Scientist: A lone tryptophan sits on the β-sheet of our target, small ribosomal subunit protein bS6 from Actinomycetota, and an 86-residue minibinder lays its first helix across it.

The target sequence is: MREYEMMIILSPNVDERNLSTNVQKLLQVVPNEGGELEKVDIWGRRKLAYDINKHSEGIYVVVDMKATPATASELDRQLGLNEDVLRIKLLRREAK

The starting binder is: SNAELGLSGLSDEEAIRHLNIFARFIGKLIIDELAEKQSEEHRRRLEDIARRFVREAEKARTLKEAERVADKQGRLFEAVIAEILQ

Structure prediction before any mutation:
């Protein structure tokens, strides 16, 4: 198991009232493969540093998780196929 | 500005956490999506900016400091984008 941080930027057109539930569904591969979602932090709507697919805003979600590298890769792949996901950046937390 | 982080209402500890995470992701975004498509000179400047984002975020200790760093980073990033994409 490795520690990861992932930032997900979602389309501004998603329904914010169902957002927590929908985000949990997107992340299910992590617990399904024996990992742990340590924190799922929805920061909310923010302006983007530059346009992504003609969007100037997005919804920022930050995930702290423990997962195998294979699970982290699979999550990244699944999110990359989702039309509501504008950007994903996966960072492995460095051991000291 | 475009890099506005929206830290208002957070505790000092939460604001510092958000700023540091944001700085690392923005730094990686600069490297992955901007710097590799540029001349050697522009690439080095962008890498320096990315490194500064992380260093400045690590210095913040309160919500107000985190807000000032976030605003400064946003303005610097906008200037870099304007220079490259003109």
């Amino acid at each position: 198991m490795r520690e990861y941080e992932m930032m997900i930027i979602l389309s501004p057109n998603v329904d914010e009232r169902n957002l927590s539930t929908n985000v949990q569904k997107l992340l299910q591969v992590v617990p399904n493969e024996g990992g742990e979602l340590e924190k799922v932090d929805i920061w909310g709507r923010r302006k983007l540093a530059y346009d992504i697919n003609k969007h100037s805003e997005g919804i920022y979600v930050v995930v702290d998780m423990k997962a195998t590298p294979a699970t982290a890769s699979e999550l990244d792949r699944q999110l990359g196929l989702n039309e509501d996901v504008l950007r994903i950046k996966l960072l492995r937390r460095e051991a000291k | 500005s475009n890099a506005e982080l929206g830290l208002s209402g957070l505790s000092d500890e939460e604001a510092i956490r958000h700023l540091n995470i944001f700085a690392r992701f923005i730094g990686k975004l600069i490297i992955d999506e901007l710097a590799e498509k540029q001349s050697e000179e522009h690439r080095r400047r962008l890498e320096d900016i990315a490194r500064r984002f992380v260093r400045e975020a690590e210095k913040a200790r309160t919500l107000k400091e985190a807000e000032r760093v976030a605003d400064k980073q946003g303005r610097l990033f906008e200037a870099v984008i304007a220079e490259i994409l003109q």

What holds them together?

Colleague: Every structure and effect here is a prediction, and none rests on a binding measurement. The tryptophan is target W43, surrounded by binder H18, I21 and F22. Binder F25 rests on the sheet around target M7, and binder E33 reaches the target loop carrying Y50. Salt bridges flank these contacts. Each mutant is compared with the parent, meaning the best design so far.

Scientist: What does L34F+S39T do to the starting binder?

Colleague: It is predicted to bind far better and becomes the parent. L34, in helix 1, has no steady contact, whereas F34 lies against target Y50. Binder I30 and the backbone of L29 also engage that tyrosine, and E4 meets target K47, although E33 gives up its hydrogen bond to Y50 and R17 its salt bridge to target D64. Loop position 39 makes no lasting contact either way, so the new ring is the likelier cause, though the changes come together.

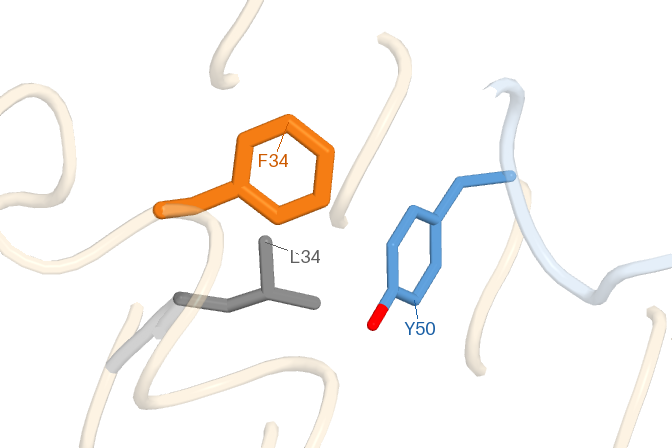
L34F beside target Y50, with the old side chain gray, the new one orange and the target blue. Here and below, any dashes link polar atoms that lie close in one sampled model; only those that persist from model to model count as bonds in the text.

Scientist: How about H18D+I30F, both in helix 1?

Colleague: That mutant is expected to be a much weaker binder. D18 still touches target W43 but lacks the histidine's hydrogen bond to it. It gains a salt bridge with target R46, at the price of placing a negative charge near target D41. F30 touches target Y50 as I30 does, yet the binder's L29 backbone loses its hydrogen bond there. Either change could be responsible.

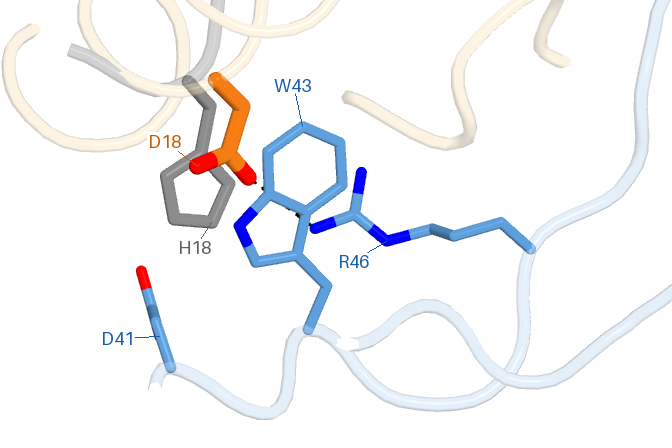
H18D among target D41, W43 and R46.

Scientist: And F22W+L29A, in the same helix?

Colleague: It is predicted to bind far worse. In the parent, F22 fits against target W43 and Y60, while L29 leans on target K89. The mutant cannot be placed reliably, so its contacts are unknown. Tryptophan may be too large for that aromatic niche, or alanine too small to replace leucine.

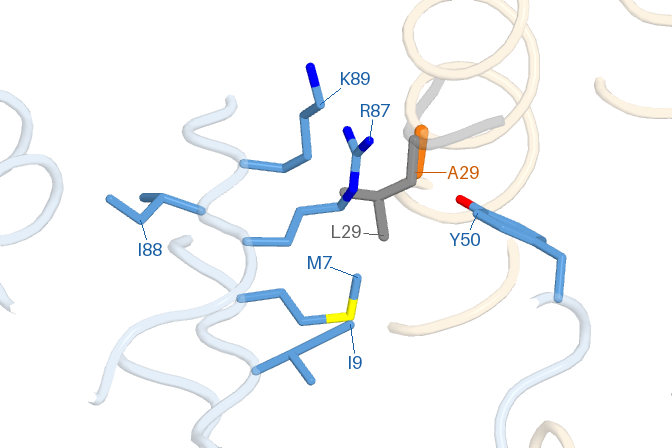
L29A with target residues including M7, Y50 and K89.

Scientist: What happens with L5Y+R17W?

Colleague: Predicted binding is much worse here too. In the parent, loop residue L5 hydrogen-bonds through its backbone to target R46, and R17 in helix 1 pairs with target D41. The mutant puts bulky rings at both places, but it has no trustworthy modelled position from which to judge either.

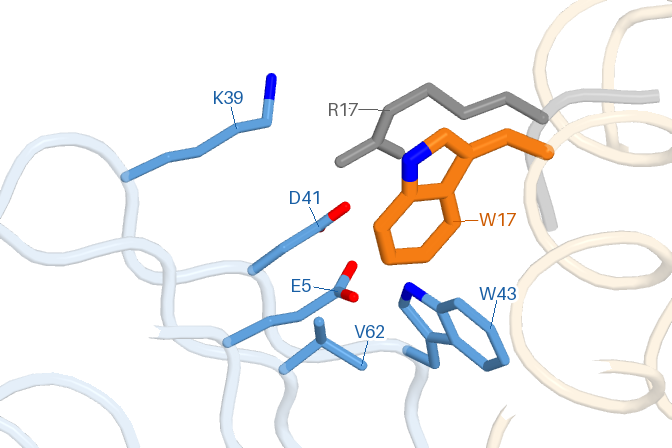
R17W laid onto the parent's pose, near target K39, D41 and W43.

Scientist: What about F34I alone?

Colleague: We should expect a far weaker binder. Unlike F34, I34 has no steady hold on target Y50. The binder's L29 backbone and E33 lose their contacts with Y50 too, and F22 leaves target Y60. This single change isolates position 34 and suggests that the ring supports the surrounding interface, reaching a tyrosine that neither leucine nor isoleucine holds.

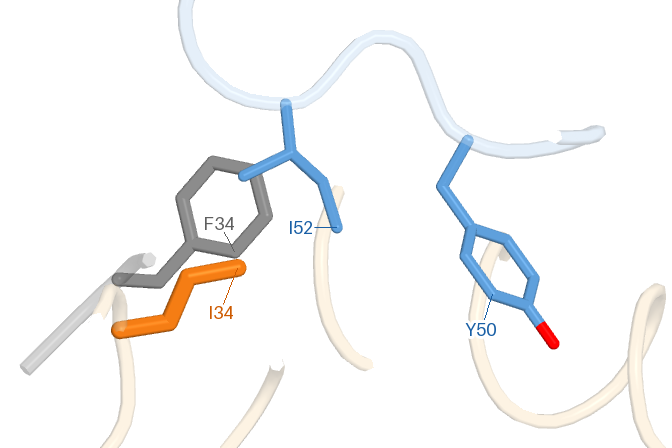
F34I beside target Y50 and I52.

Scientist: How does E4F+E78R fare?

Colleague: It is predicted to bind better, and both changes are carried forward. In the binder's opening loop, E4 rests against target K47, whereas F4 lies on target A49, whose methyl group suits a nonpolar partner. In helix 3, E78 has no steady contact and R78 just grazes A49. Binder H18 adds a hydrogen bond to target R46, and the backbone bond to R46 shifts from binder L5 to G6. The two changes cannot be credited separately.

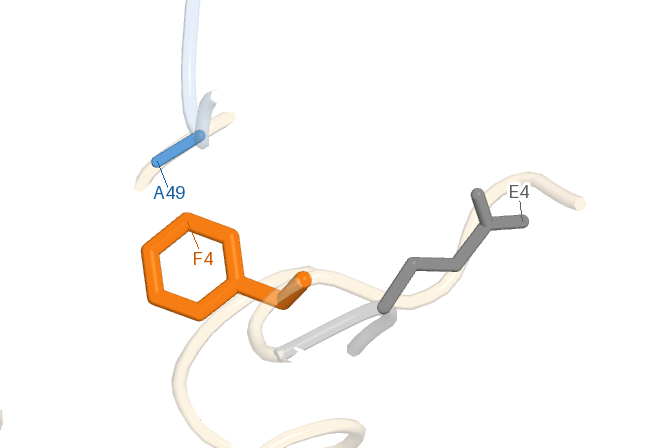
E4F near target A49, with the old binder laid onto the new pose.

Scientist: What of D32P+R78V?

Colleague: This mutant is predicted to bind much worse. D32 forms a salt bridge with target K89, while P32 keeps no regular contact. Proline also lacks the backbone NH that a helix uses, so it may distort helix 1. V78 only brushes target A49, as R78 does. I suspect the proline, although the pairing leaves that open.

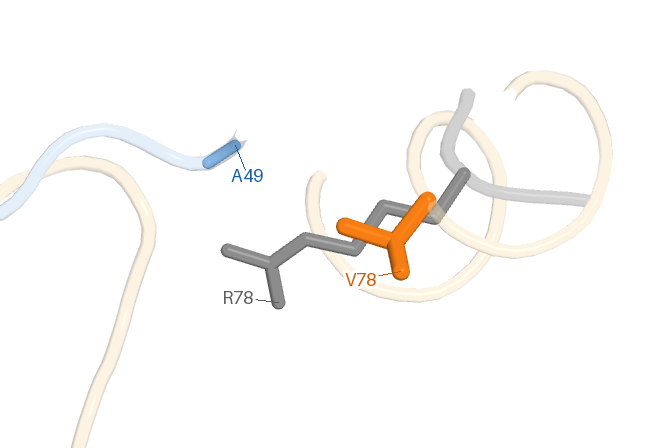
R78V beside target A49.

Scientist: And H18V+I30F?

Colleague: A much weaker binder is expected. V18 stays against target W43, but its side chain cannot make histidine's hydrogen bonds to target W43 and R46. F30 touches target A49 as well as Y50, while binder L29 loses its backbone bond to Y50 and moves from target K89 to R87. Both mutants containing F30 lose that bond, which hints at crowding, but both also replace H18.

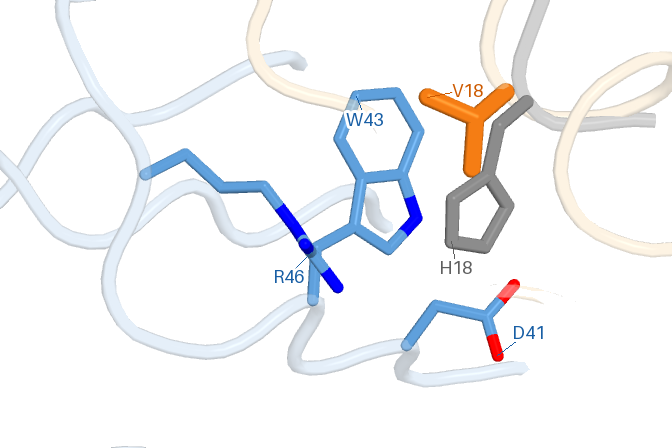
H18V among target D41, W43 and R46.

Scientist: What does F4W+K28M give?

Colleague: It is predicted to bind worse. W4 lies on target A49 just as F4 does. In helix 1, K28 spans target K89 and L91, whereas M28 keeps only K89. That loss may matter, or the larger ring may fit less well. New contacts from binder L5 to target R46 and from binder I81 to target Y50 evidently do not compensate.

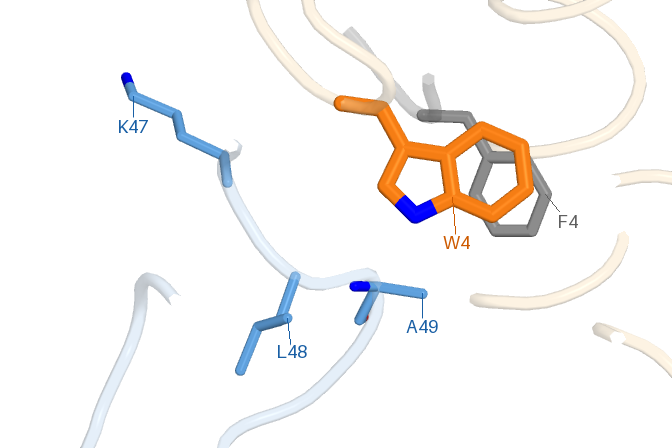
F4W alongside target K47, L48 and A49.

Scientist: What about F25V, in helix 1?

Colleague: That one is expected to be a far weaker binder. F25 covers target E5, M6, M7, K89 and L91, bridging neighbouring strands. The short valine no longer reaches E5 or M6. Binder H18 also loses its bond to target R46, although R17 regains target D64. This patch of sheet seems to need a broad side chain.

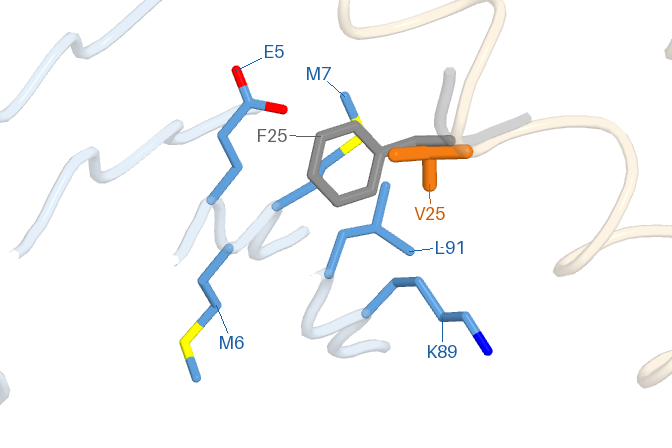
F25V over target E5, M6, M7, K89 and L91.

Scientist: How does F4M+I21M compare?

Colleague: It is predicted to bind far worse. M4 keeps the contact with target A49, and M21 keeps the isoleucine's contacts with target W43 and V62, so the contacts do not explain it. Flexible methionines may fill these spots less snugly than a ring and a branched side chain.

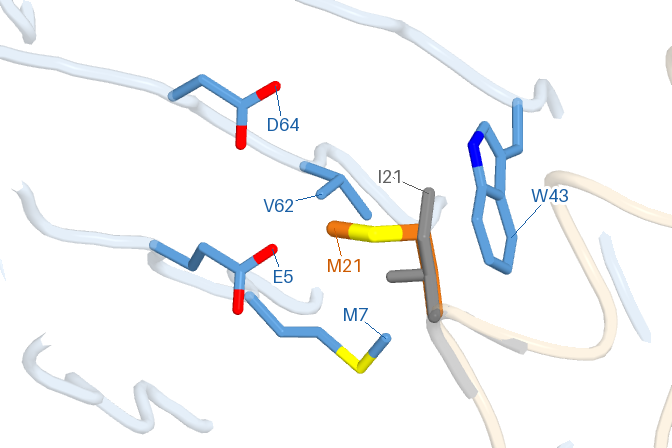
I21M with target residues including W43 and V62.

Scientist: And F25H?

Colleague: The mutant is expected to be a weaker binder, though the drop is smaller than with valine. H25 touches the same target residues as F25 and adds hydrogen bonds to target E5 and the K89 backbone. A flat ring probably preserves the coverage, but burying a polar one beside target M7 and L91 may cost more than those bonds return.

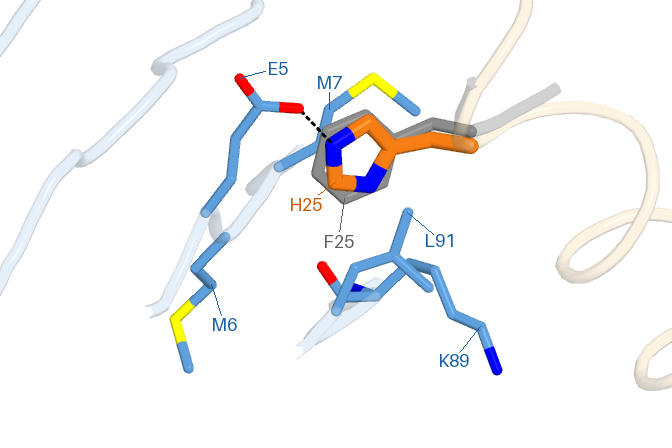
F25H over target E5, M6, M7, K89 and L91.

Scientist: What comes of K28Y+A82R?

Colleague: Predicted binding is about the same, so the parent stays. Y28 rests on target K89 and L91 as the lysine does, and position 82 in helix 3 has no settled contact as alanine or arginine. Covering that surface may matter more at position 28 than carrying a charge.

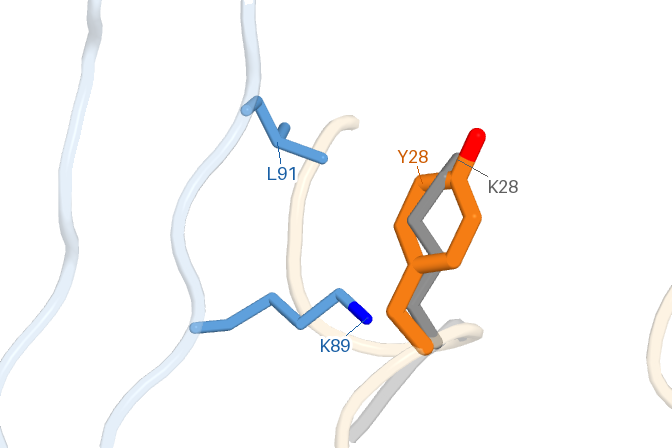
K28Y beside target K89 and L91.

Scientist: What about R17I?

Colleague: It is predicted to bind about as well as the parent and is not kept. R17 forms a salt bridge with target D41 but also lies against the positively charged target K39. I17 holds neither, so the lost attraction and lost repulsion may cancel. Losing that bridge is therefore unlikely by itself to explain L5Y+R17W.

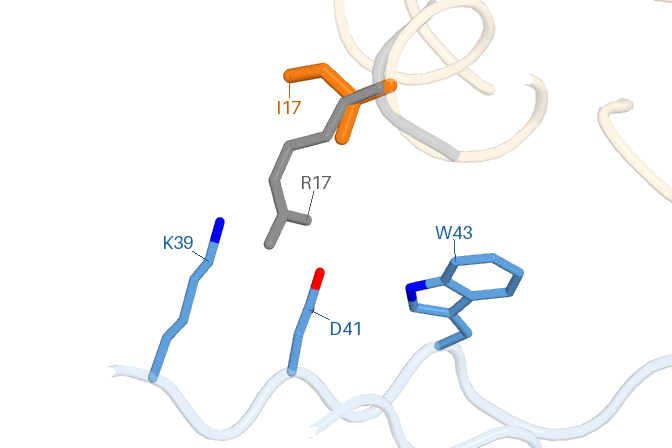
R17I near target K39, D41 and W43.

Scientist: And G6D, in the opening loop?

Colleague: This is expected to be a stronger binder, and it becomes the parent. G6 and D6 make the same backbone hydrogen bond to target R46, so the contacts show no reason for the gain. Aspartate might restrain the loop or be drawn to the nearby positive charge.

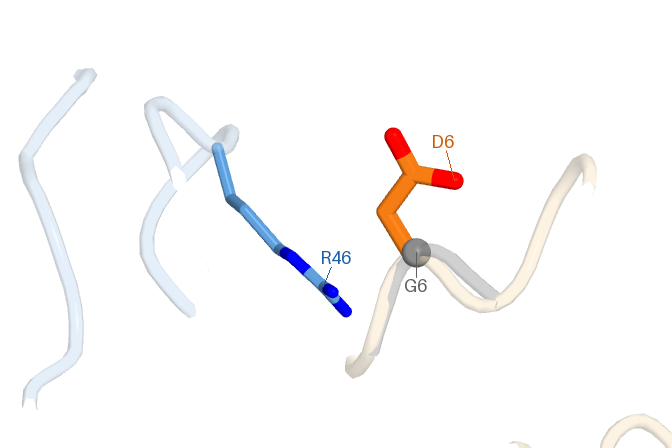
G6D beside target R46.

Scientist: What does F25V do with D6 present?

Colleague: Again it is predicted to bind far worse. Valine keeps target M7, K89 and L91 but loses E5 and M6. Binder R17 picks up target D64 and I26 settles on target A49, apparently without making up for the missing ring.

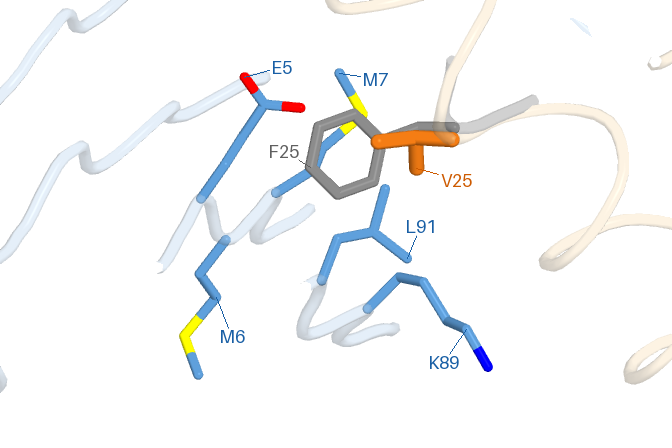
F25V in the D6 background, over target E5, M6, M7, K89 and L91.

Scientist: How about its neighbour, I26Y?

Colleague: A much weaker binder is predicted. I26 only skims target A49 and Y50. Y26 presses on A49 and hydrogen-bonds to its backbone, while binder R78 loses the bond it makes to that backbone in this parent. The tyrosine may displace the arginine and crowd the target loop.

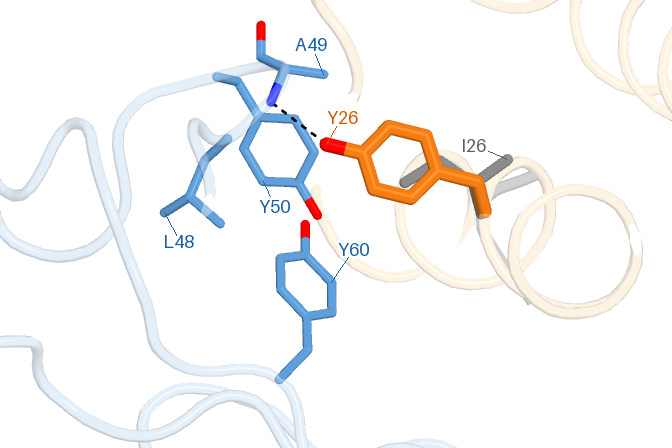
I26Y among target L48, A49, Y50 and Y60.

Scientist: Which design is best overall?

Colleague: The one carrying E4F+G6D+L34F+S39T+E78R. It is predicted to bind far better than the start, with a confidently modelled interface.

Its sequence is: SNAFLDLSGLSDEEAIRHLNIFARFIGKLIIDEFAEKQTEEHRRRLEDIARRFVREAEKARTLKEAERVADKQGRLFRAVIAEILQ

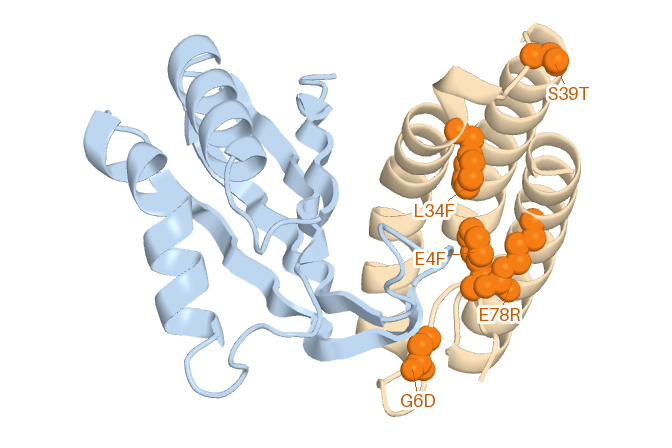
The final complex, with the target pale blue, the binder pale orange and side chains that differ from the start as orange spheres.

Scientist: So what does this target want from a binder?

Colleague: The predictions favor a helix with phenylalanine at 25 to cover the sheet and at 34 to meet target Y50. They also favor aspartate over glycine at binder position 6. Evidence from paired changes supports keeping hydrogen-bonding H18 and nonpolar I21 and F22 around target W43, aliphatic L29 and I30 near target Y50, acidic D32 opposite target K89, and F4 and R78 beside target A49. Binder positions 17, 28 and 82 allow some latitude.

The predictions disfavor a small or polar residue at 25, isoleucine at 34 and tyrosine at 26. With less certainty about the cause, they also argue against proline at 32, phenylalanine at 30 and methionines at 4 and 21. On this surface, an added hydrogen bond seems to be a poor trade for a nonpolar side chain that already fits.